Side-chain swaps in a minibinder against a Streptomycetaceae PH domain-containing protein

The target is a PH domain-containing protein from Streptomycetaceae, and the sequence here may be just one domain of it. The site is a face of β-strands and their flanking loops, where threonines and small hydrophobic residues mix with charged side chains.

Target sequence: MKSRQEALDWAEQLTAHLSQVAGIQINDEPAQQVFTSCVGRNGESATDGRFTLDFAVHSNVPNAGHNEVVRKVREVLTNEGLKITDYQEAPPTKATAILTARHPNSQYVVDVSSTAGDDRMVLGITTPCLMPPSGSPSSAPTATS

Starting binder, 63 residues: QEIEVKNIIVESEEEADRKAKEIAKELKKDFGVKIIKYKDKYSDRFIFKVGNYVFIFFILGDN

Modelled complex:
């Protein structure tokens, strides 16, 4: 169980960990934070406050370094027991380095990728459906800015 | 309830929109699910959610 704030704190800690193991720094751009209600098998939105979080931060990394970042993150996440689900390195003229990994128990997903045309990379987290503790608000506002 | 995450590499936002509509059409036939579309203002990260599926679109950078 996690509150929305606990999920945000956890995502910040995880992306900080990834930045440290990859030898890169999270920059000053605002984090992407998107909460959405969980969806049932029939497409219905949950009314009990269950949510998913999509969280992303950026790091300033010259394009020539993007492949090394995804190699390093892949190595570390594999050693930590995550399953690598997508992996791509790019030639130096395209910013398309991509890594996605899933934690086998917690089922969260990590994505690390190039940003198109920029000396930047994204560190992203997608949570599974999380149940907030009893007494949490049931509202599910979309955080678009 | 397990989230299914898939990455899709595209060459433009227009291609991402086309592929998202194609996927939604196929999944809607099966489930009648709600479609949530989100593009991050601060990155190229384009997310499209249909039911418990999360599609992360990456737009290729050209140089």
């Amino acid at each position: 169980m996690k509150s929305r704030q606990e999920a945000l704190d956890w995502a910040e800690q995880l992306t900080a960990h990834l930045s440290q193991v990859a030898g890169i720094q999270i920059n000053d751009e605002p984090a992407q934070q998107v909460f959405t209600s969980c969806v049932g098998r029939n497409g219905e939105s949950a009314t009990d406050g269950r949510f998913t979080l999509d969280f992303a931060v950026h790091s300033n990394v010259p394009n020539a370094g993007h492949n090394e970042v995804v190699r390093k993150v892949r190595e570390v996440l594999t050693n930590e027991g995550l399953k690598i689900t997508d992996y791509q390195e790019a030639p130096p003229t395209k910013a398309t380095a991509i890594l996605t990994a899933r934690h086998p128990n917690s089922q969260y997903v990590v994505d690390v990728s190039s940003t198109a045309g920029d000396d930047r990379m994204v560190l992203g987290i997608t949570t599974p459906c999380l149940m907030p503790p009893s007494g949490s608000p049931s509202s599910a506002p979309t955080a678009t800015s | 309830q397990e989230i299914e995450v898939k990455n899709i590499i595209v060459e433009s936002e227009e291609e991402a929109d086309r592929k998202a509509k194609e996927i939604a059409k196929e999944l809607k036939k099966d489930f009648g699910v709600k479609i949530i579309k989100y593009k991050d203002k601060y990155s190229d990260r384009f997310i499209f959610k249909v039911g418990n599926y999360v599609f992360i679109f990456f737009i290729l950078g050209d140089n």

Structures and outcomes alike are computed rather than measured, reflecting how a prediction rates each variant's interface. Each variant is built on, and compared with, the current lead, which at first is the starting binder.

1. R45M is predicted to be harmful and is dropped. In the binder's third strand, R45 forms a salt bridge with target D111, hydrogen-bonds to target Q32 and rests against target V122. Methionine offers length without charge or a hydrogen-bond donor, which may be why the variant cannot be placed reliably on the target.

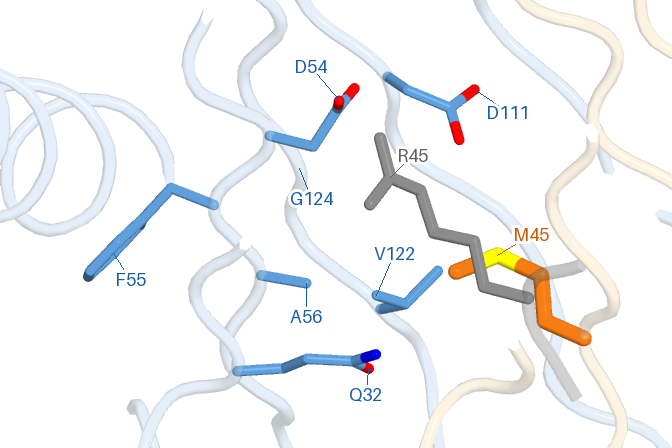
R45M is shown with the old side chain in gray, the new one in orange and target residues, including Q32, D111 and V122, in blue. Each close-up shows one of several predicted models, with close polar atoms joined by dashes; a bond that most other predictions lack is treated as absent in the text.

2. Y42S+K49H is also predicted to be harmful. Binder Y42, in a loop, lies against target P30 and H58 and has a backbone hydrogen bond with target R120. Binder K49, in the third strand, pairs with target D54 and hydrogen-bonds to target T36 and T52. The shorter replacements probably cannot span those gaps, but the modelled complex is uncertain and neither swap can be blamed alone.

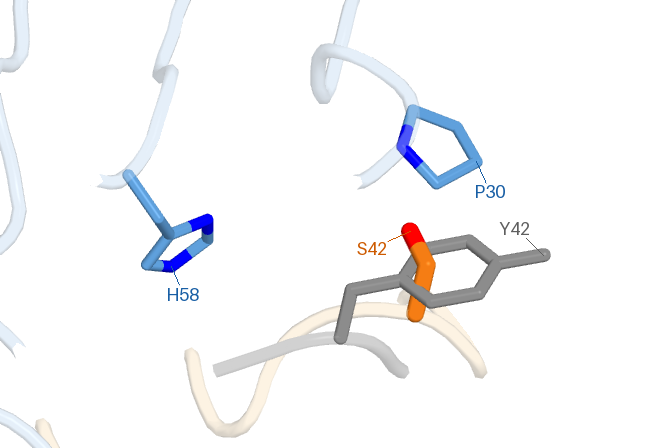
Y42S is shown beside target P30 and H58.

3. On its own, K49M is predicted to be harmful, so the starting binder remains the current lead. No dependable binding position emerges. Methionine resembles lysine in size, which suggests that the charged tip is what matters among target T36, T52 and D54.

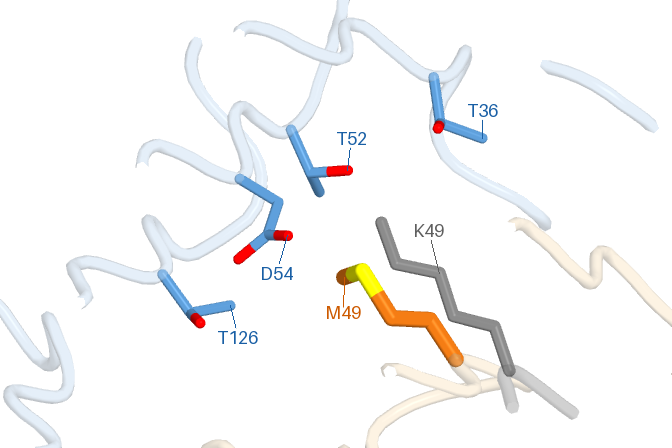
K49M is shown with target T36, T52, D54 and T126.

4. N7Q is predicted to be harmless, but brings no gain and is not kept. In the binder's first strand, N7 hydrogen-bonds to target D86 and T100. The longer glutamine keeps T100 and trades D86 for the target's I98 side chain and L99 backbone. The binder shifts and loses contacts elsewhere, including the hydrogen bond from its R45 to target Q32, so gains and losses may cancel.

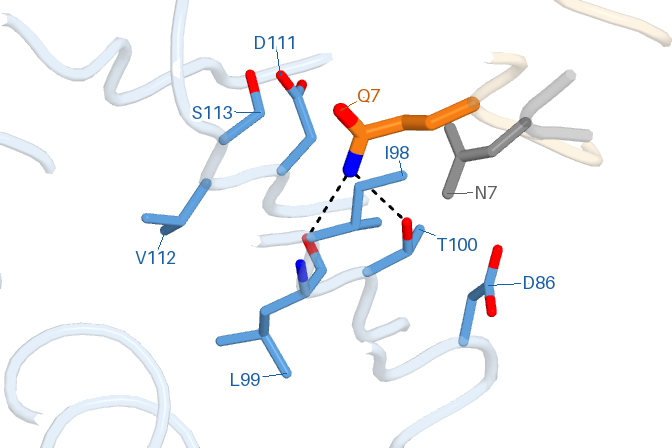
N7Q is shown among target D86, I98, L99 and T100.

5. I3Q+V54K is predicted to be very helpful and becomes the current lead. In the binder's fourth strand, V54 only touches target T126, whereas lysine hydrogen-bonds to it and forms a salt bridge with target D54. Binder loop residue 3 stays against target T52, exchanges target P128 for T126 and gains a backbone hydrogen bond with target R102. Binder Q1 also pairs backbones with target C129. Polar side chains seem to suit this patch of threonines and aspartate, though the swaps' shares cannot be separated.

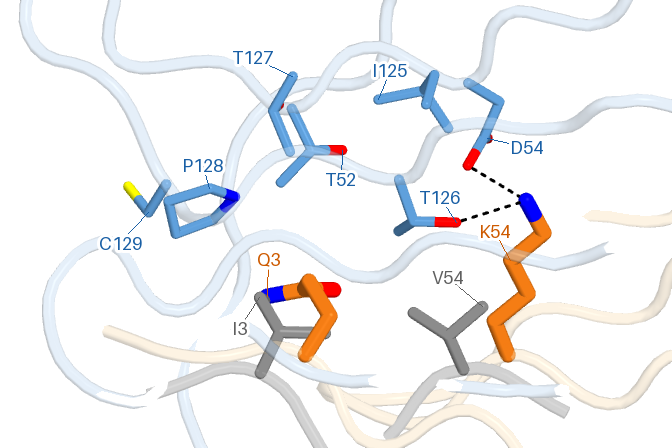
I3Q+V54K is shown with target T52, D54, T126, P128 and C129.

6. G51I+L60F is predicted to be very harmful. Both are binder loop positions: G51 grazes target V39, and L60 leans on target K94 and T96. The variant has no trustworthy placement, so the cause is unclear. Isoleucine might strain a turn that needs glycine, or the phenyl ring might crowd the target loop.

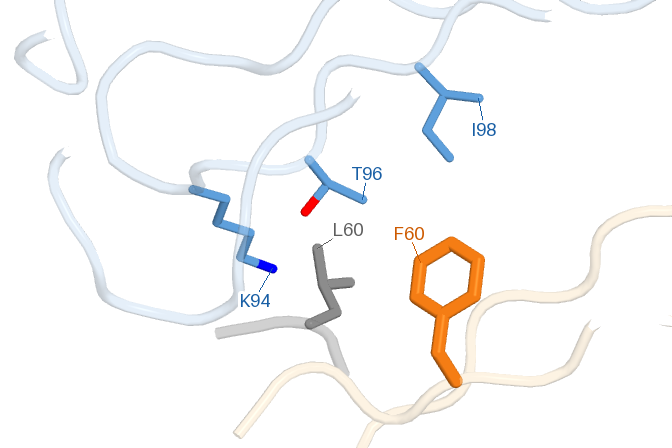
L60F, overlaid on the earlier design's pose, is shown near target K94, T96 and I98.

7. For I9Y+I56R, the predicted effect is again very harmful. Binder I9, in the first strand, sits against target I98, while binder I56, in the fourth, hardly reaches target D111. An arginine near that aspartate looks attractive, yet no convincing complex results. One or both larger side chains may not fit between the sheets.

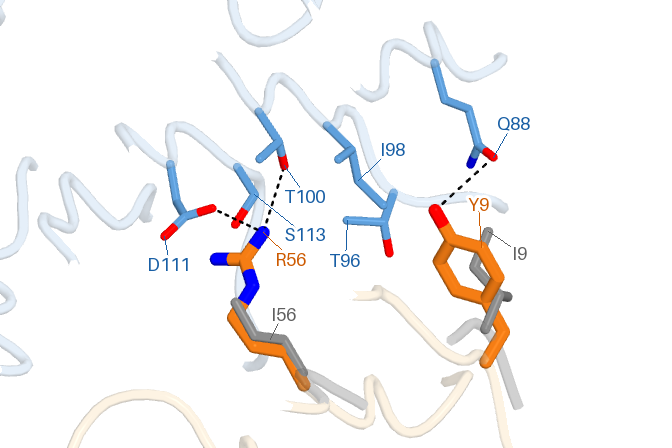
I9Y+I56R is shown with target Q88, T96, I98 and D111.

8. D44P+F58H is predicted to be helpful, and both swaps are carried forward. Binder D44 sits in a loop near the like charge of target D118; proline instead rests on target T115 and may stiffen that loop. In the binder's fourth strand, histidine keeps F58's contact with target I98 but loses target S113. The loop change is a plausible source of the gain, though it is not tested alone.

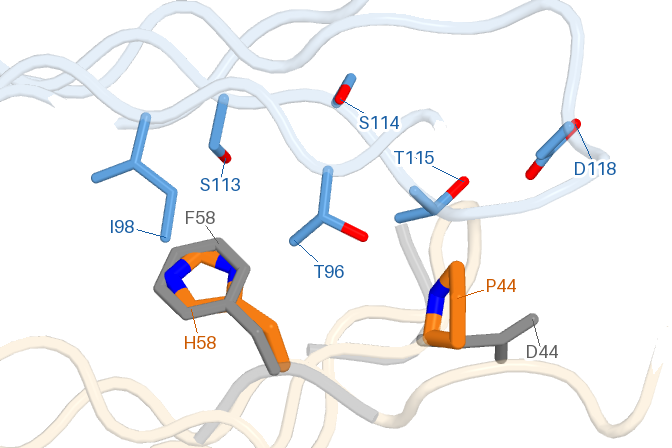
D44P+F58H is shown with target I98, S113, T115 and D118.

9. Y38F+K54R is predicted to be very harmful. Binder residue 38, in the second strand, stays against target Q32, V34 and D54, but without its hydroxyl cannot hydrogen-bond to that aspartate. Binder R54 keeps the salt bridge with target D54 and loses the hydrogen bond to target T126. The binder's N-terminal stretch also gives up contacts with target R102, T126 and C129. The pair suggests that exact hydrogen-bond geometry matters here.

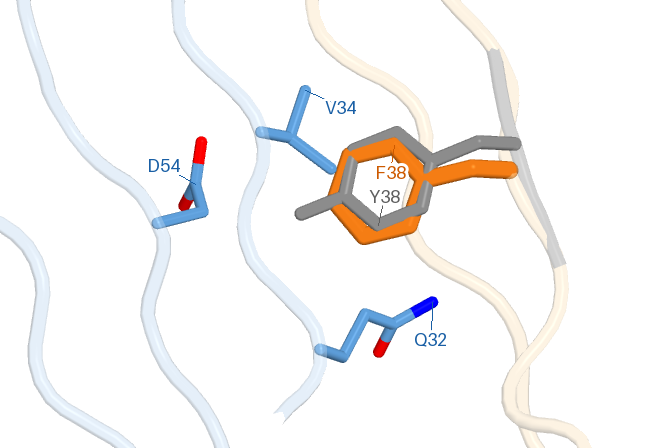
Y38F is shown with target Q32, V34 and D54.

10. E2D is predicted to be harmless, leaving the current lead unchanged. Either acid lies against target Q107 from the binder's N-terminal loop, so the extra length appears unimportant.

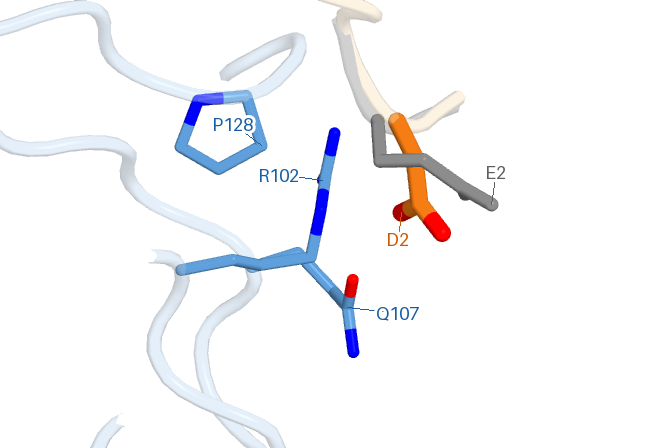
E2D is shown near target R102, Q107 and P128.

11. The single swap N52F is predicted to be very harmful. Binder N52, in a loop, only brushes target V39, while phenylalanine settles against target R41. However, binder Q1 loses its backbone bond with target C129, and binder Y42 and K49 lose packing against target H58 and D54, respectively. Accommodating the ring may pull the binder out of place.

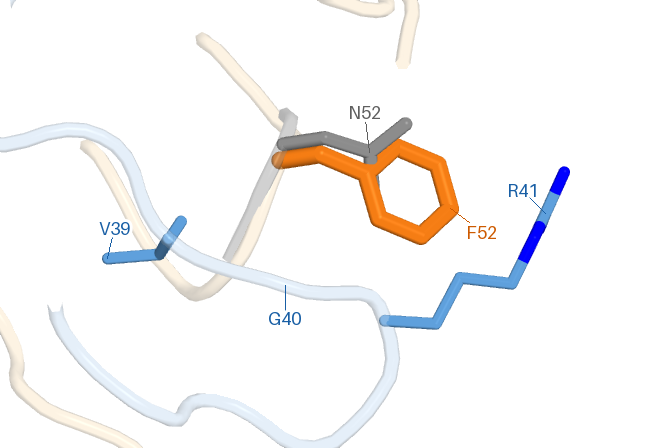
N52F is shown beside target V39, G40 and R41.

12. E4Q+P44V is predicted to be very harmful as well. Glutamine cannot make the salt bridge that binder E4, in the first strand, forms with target R102. Valine lacks the backbone constraint of binder P44 beside target T115. Either loss could matter, and the modelled arrangement is too uncertain to say which.

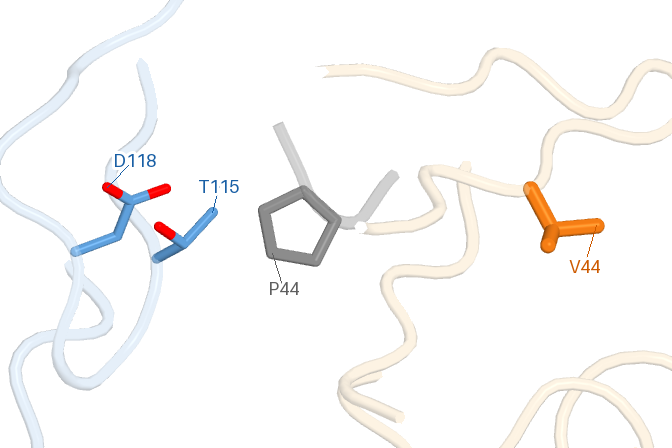
P44V, overlaid on the earlier design's pose, is shown with target T115 and D118.

13. K39Q is predicted to be neutral and is not adopted. This second-strand binder residue hydrogen-bonds to target Q32 through its backbone both before and after, which probably explains the tolerance.

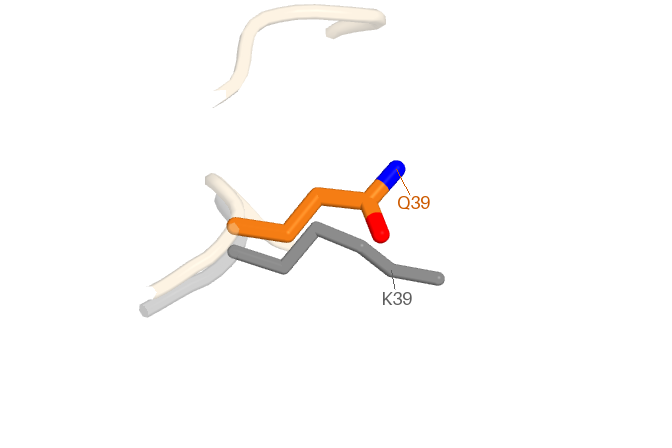
K39Q is shown with no target residue close enough to draw.

14. K41P is predicted to be helpful and joins the current lead. At this binder loop position, both side chains merely skim target Q32. Neighbouring binder D40, however, now nestles against target Q32 and H58, so proline may act indirectly by shaping the loop.

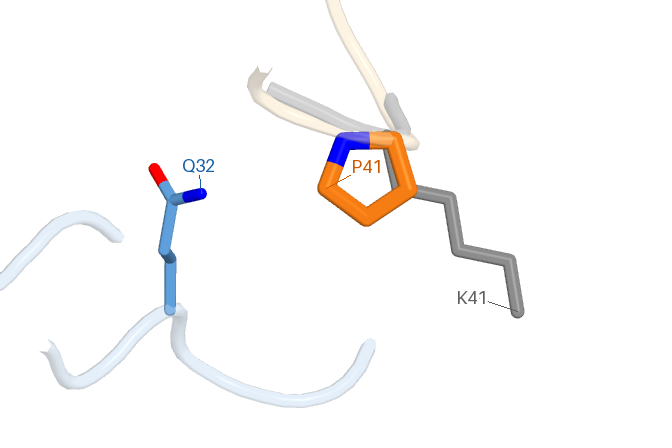
K41P is shown near target Q32.

15. E2S+S43P is predicted to be harmful and is set aside. Binder residue 2 still touches target Q107. In the binder's loop, S43 only approaches target H58 and V122, whereas proline presses against target T115 and V122. These contacts do not explain the decline; a strained loop or the lost negative charge might.

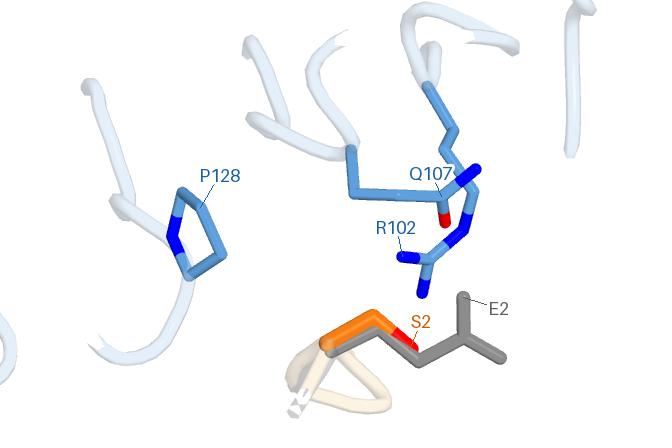
E2S is shown with target R102, Q107 and P128.

16. I36V is predicted to be harmless and is not kept. Shortening this second-strand binder residue nearly removes its contact with target T36, while binder E2 gains a salt bridge with target R102. The lost packing may be minor, or offset by that gain.

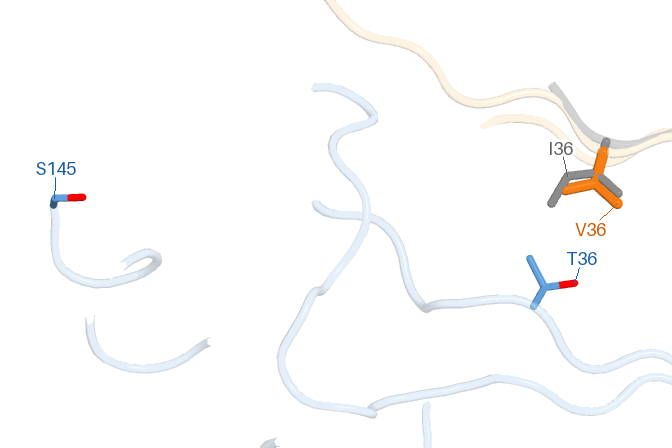
I36V is shown with target T36 and S145.

The best design overall is variant 14, which carries I3Q+K41P+D44P+V54K+F58H. Its interface is confidently modelled and is predicted to be far better than the starting binder's.

Final sequence: QEQEVKNIIVESEEEADRKAKEIAKELKKDFGVKIIKYKDPYSPRFIFKVGNYKFIFHILGDN

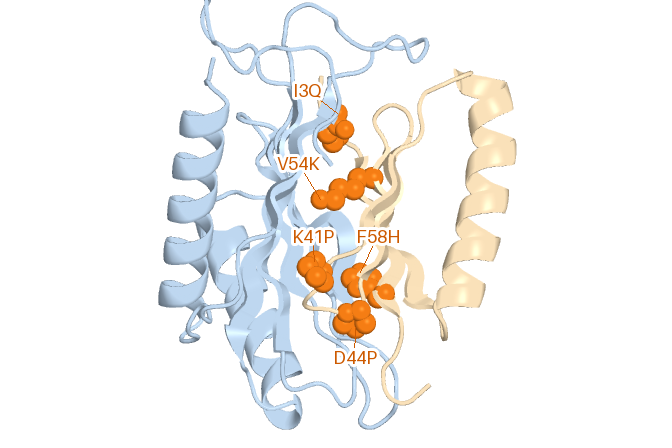
The final complex is shown with the target in pale blue, the binder in pale orange and the side chains that differ from the start as orange spheres.

Against this target, the predictions favor a polar network around target D54, T36, T52 and T126, supplied by binder lysines at 49 and 54, tyrosine at 38 and glutamine at 3. They also favor binder R45 opposite target D111. Single swaps support R45 and K49, while the evidence for the others comes from pairs. Around this centre, the best design keeps an aromatic Y42 against target P30 and H58, an acidic E4 by target R102 and an aliphatic I9 on target I98. Proline is favored at binder position 41, and at 44 when accompanied by histidine at 58.

Modest swaps at binder positions 2, 7, 36 and 39 are predicted to be tolerated. The predictions disfavor methionine in place of the binder's charges at 45 and 49, and phenylalanine at 52. Paired swaps warn, less specifically, against added bulk at binder positions 9, 51, 56 and 60, proline at 43, and even close substitutes for binder Y38 and K54.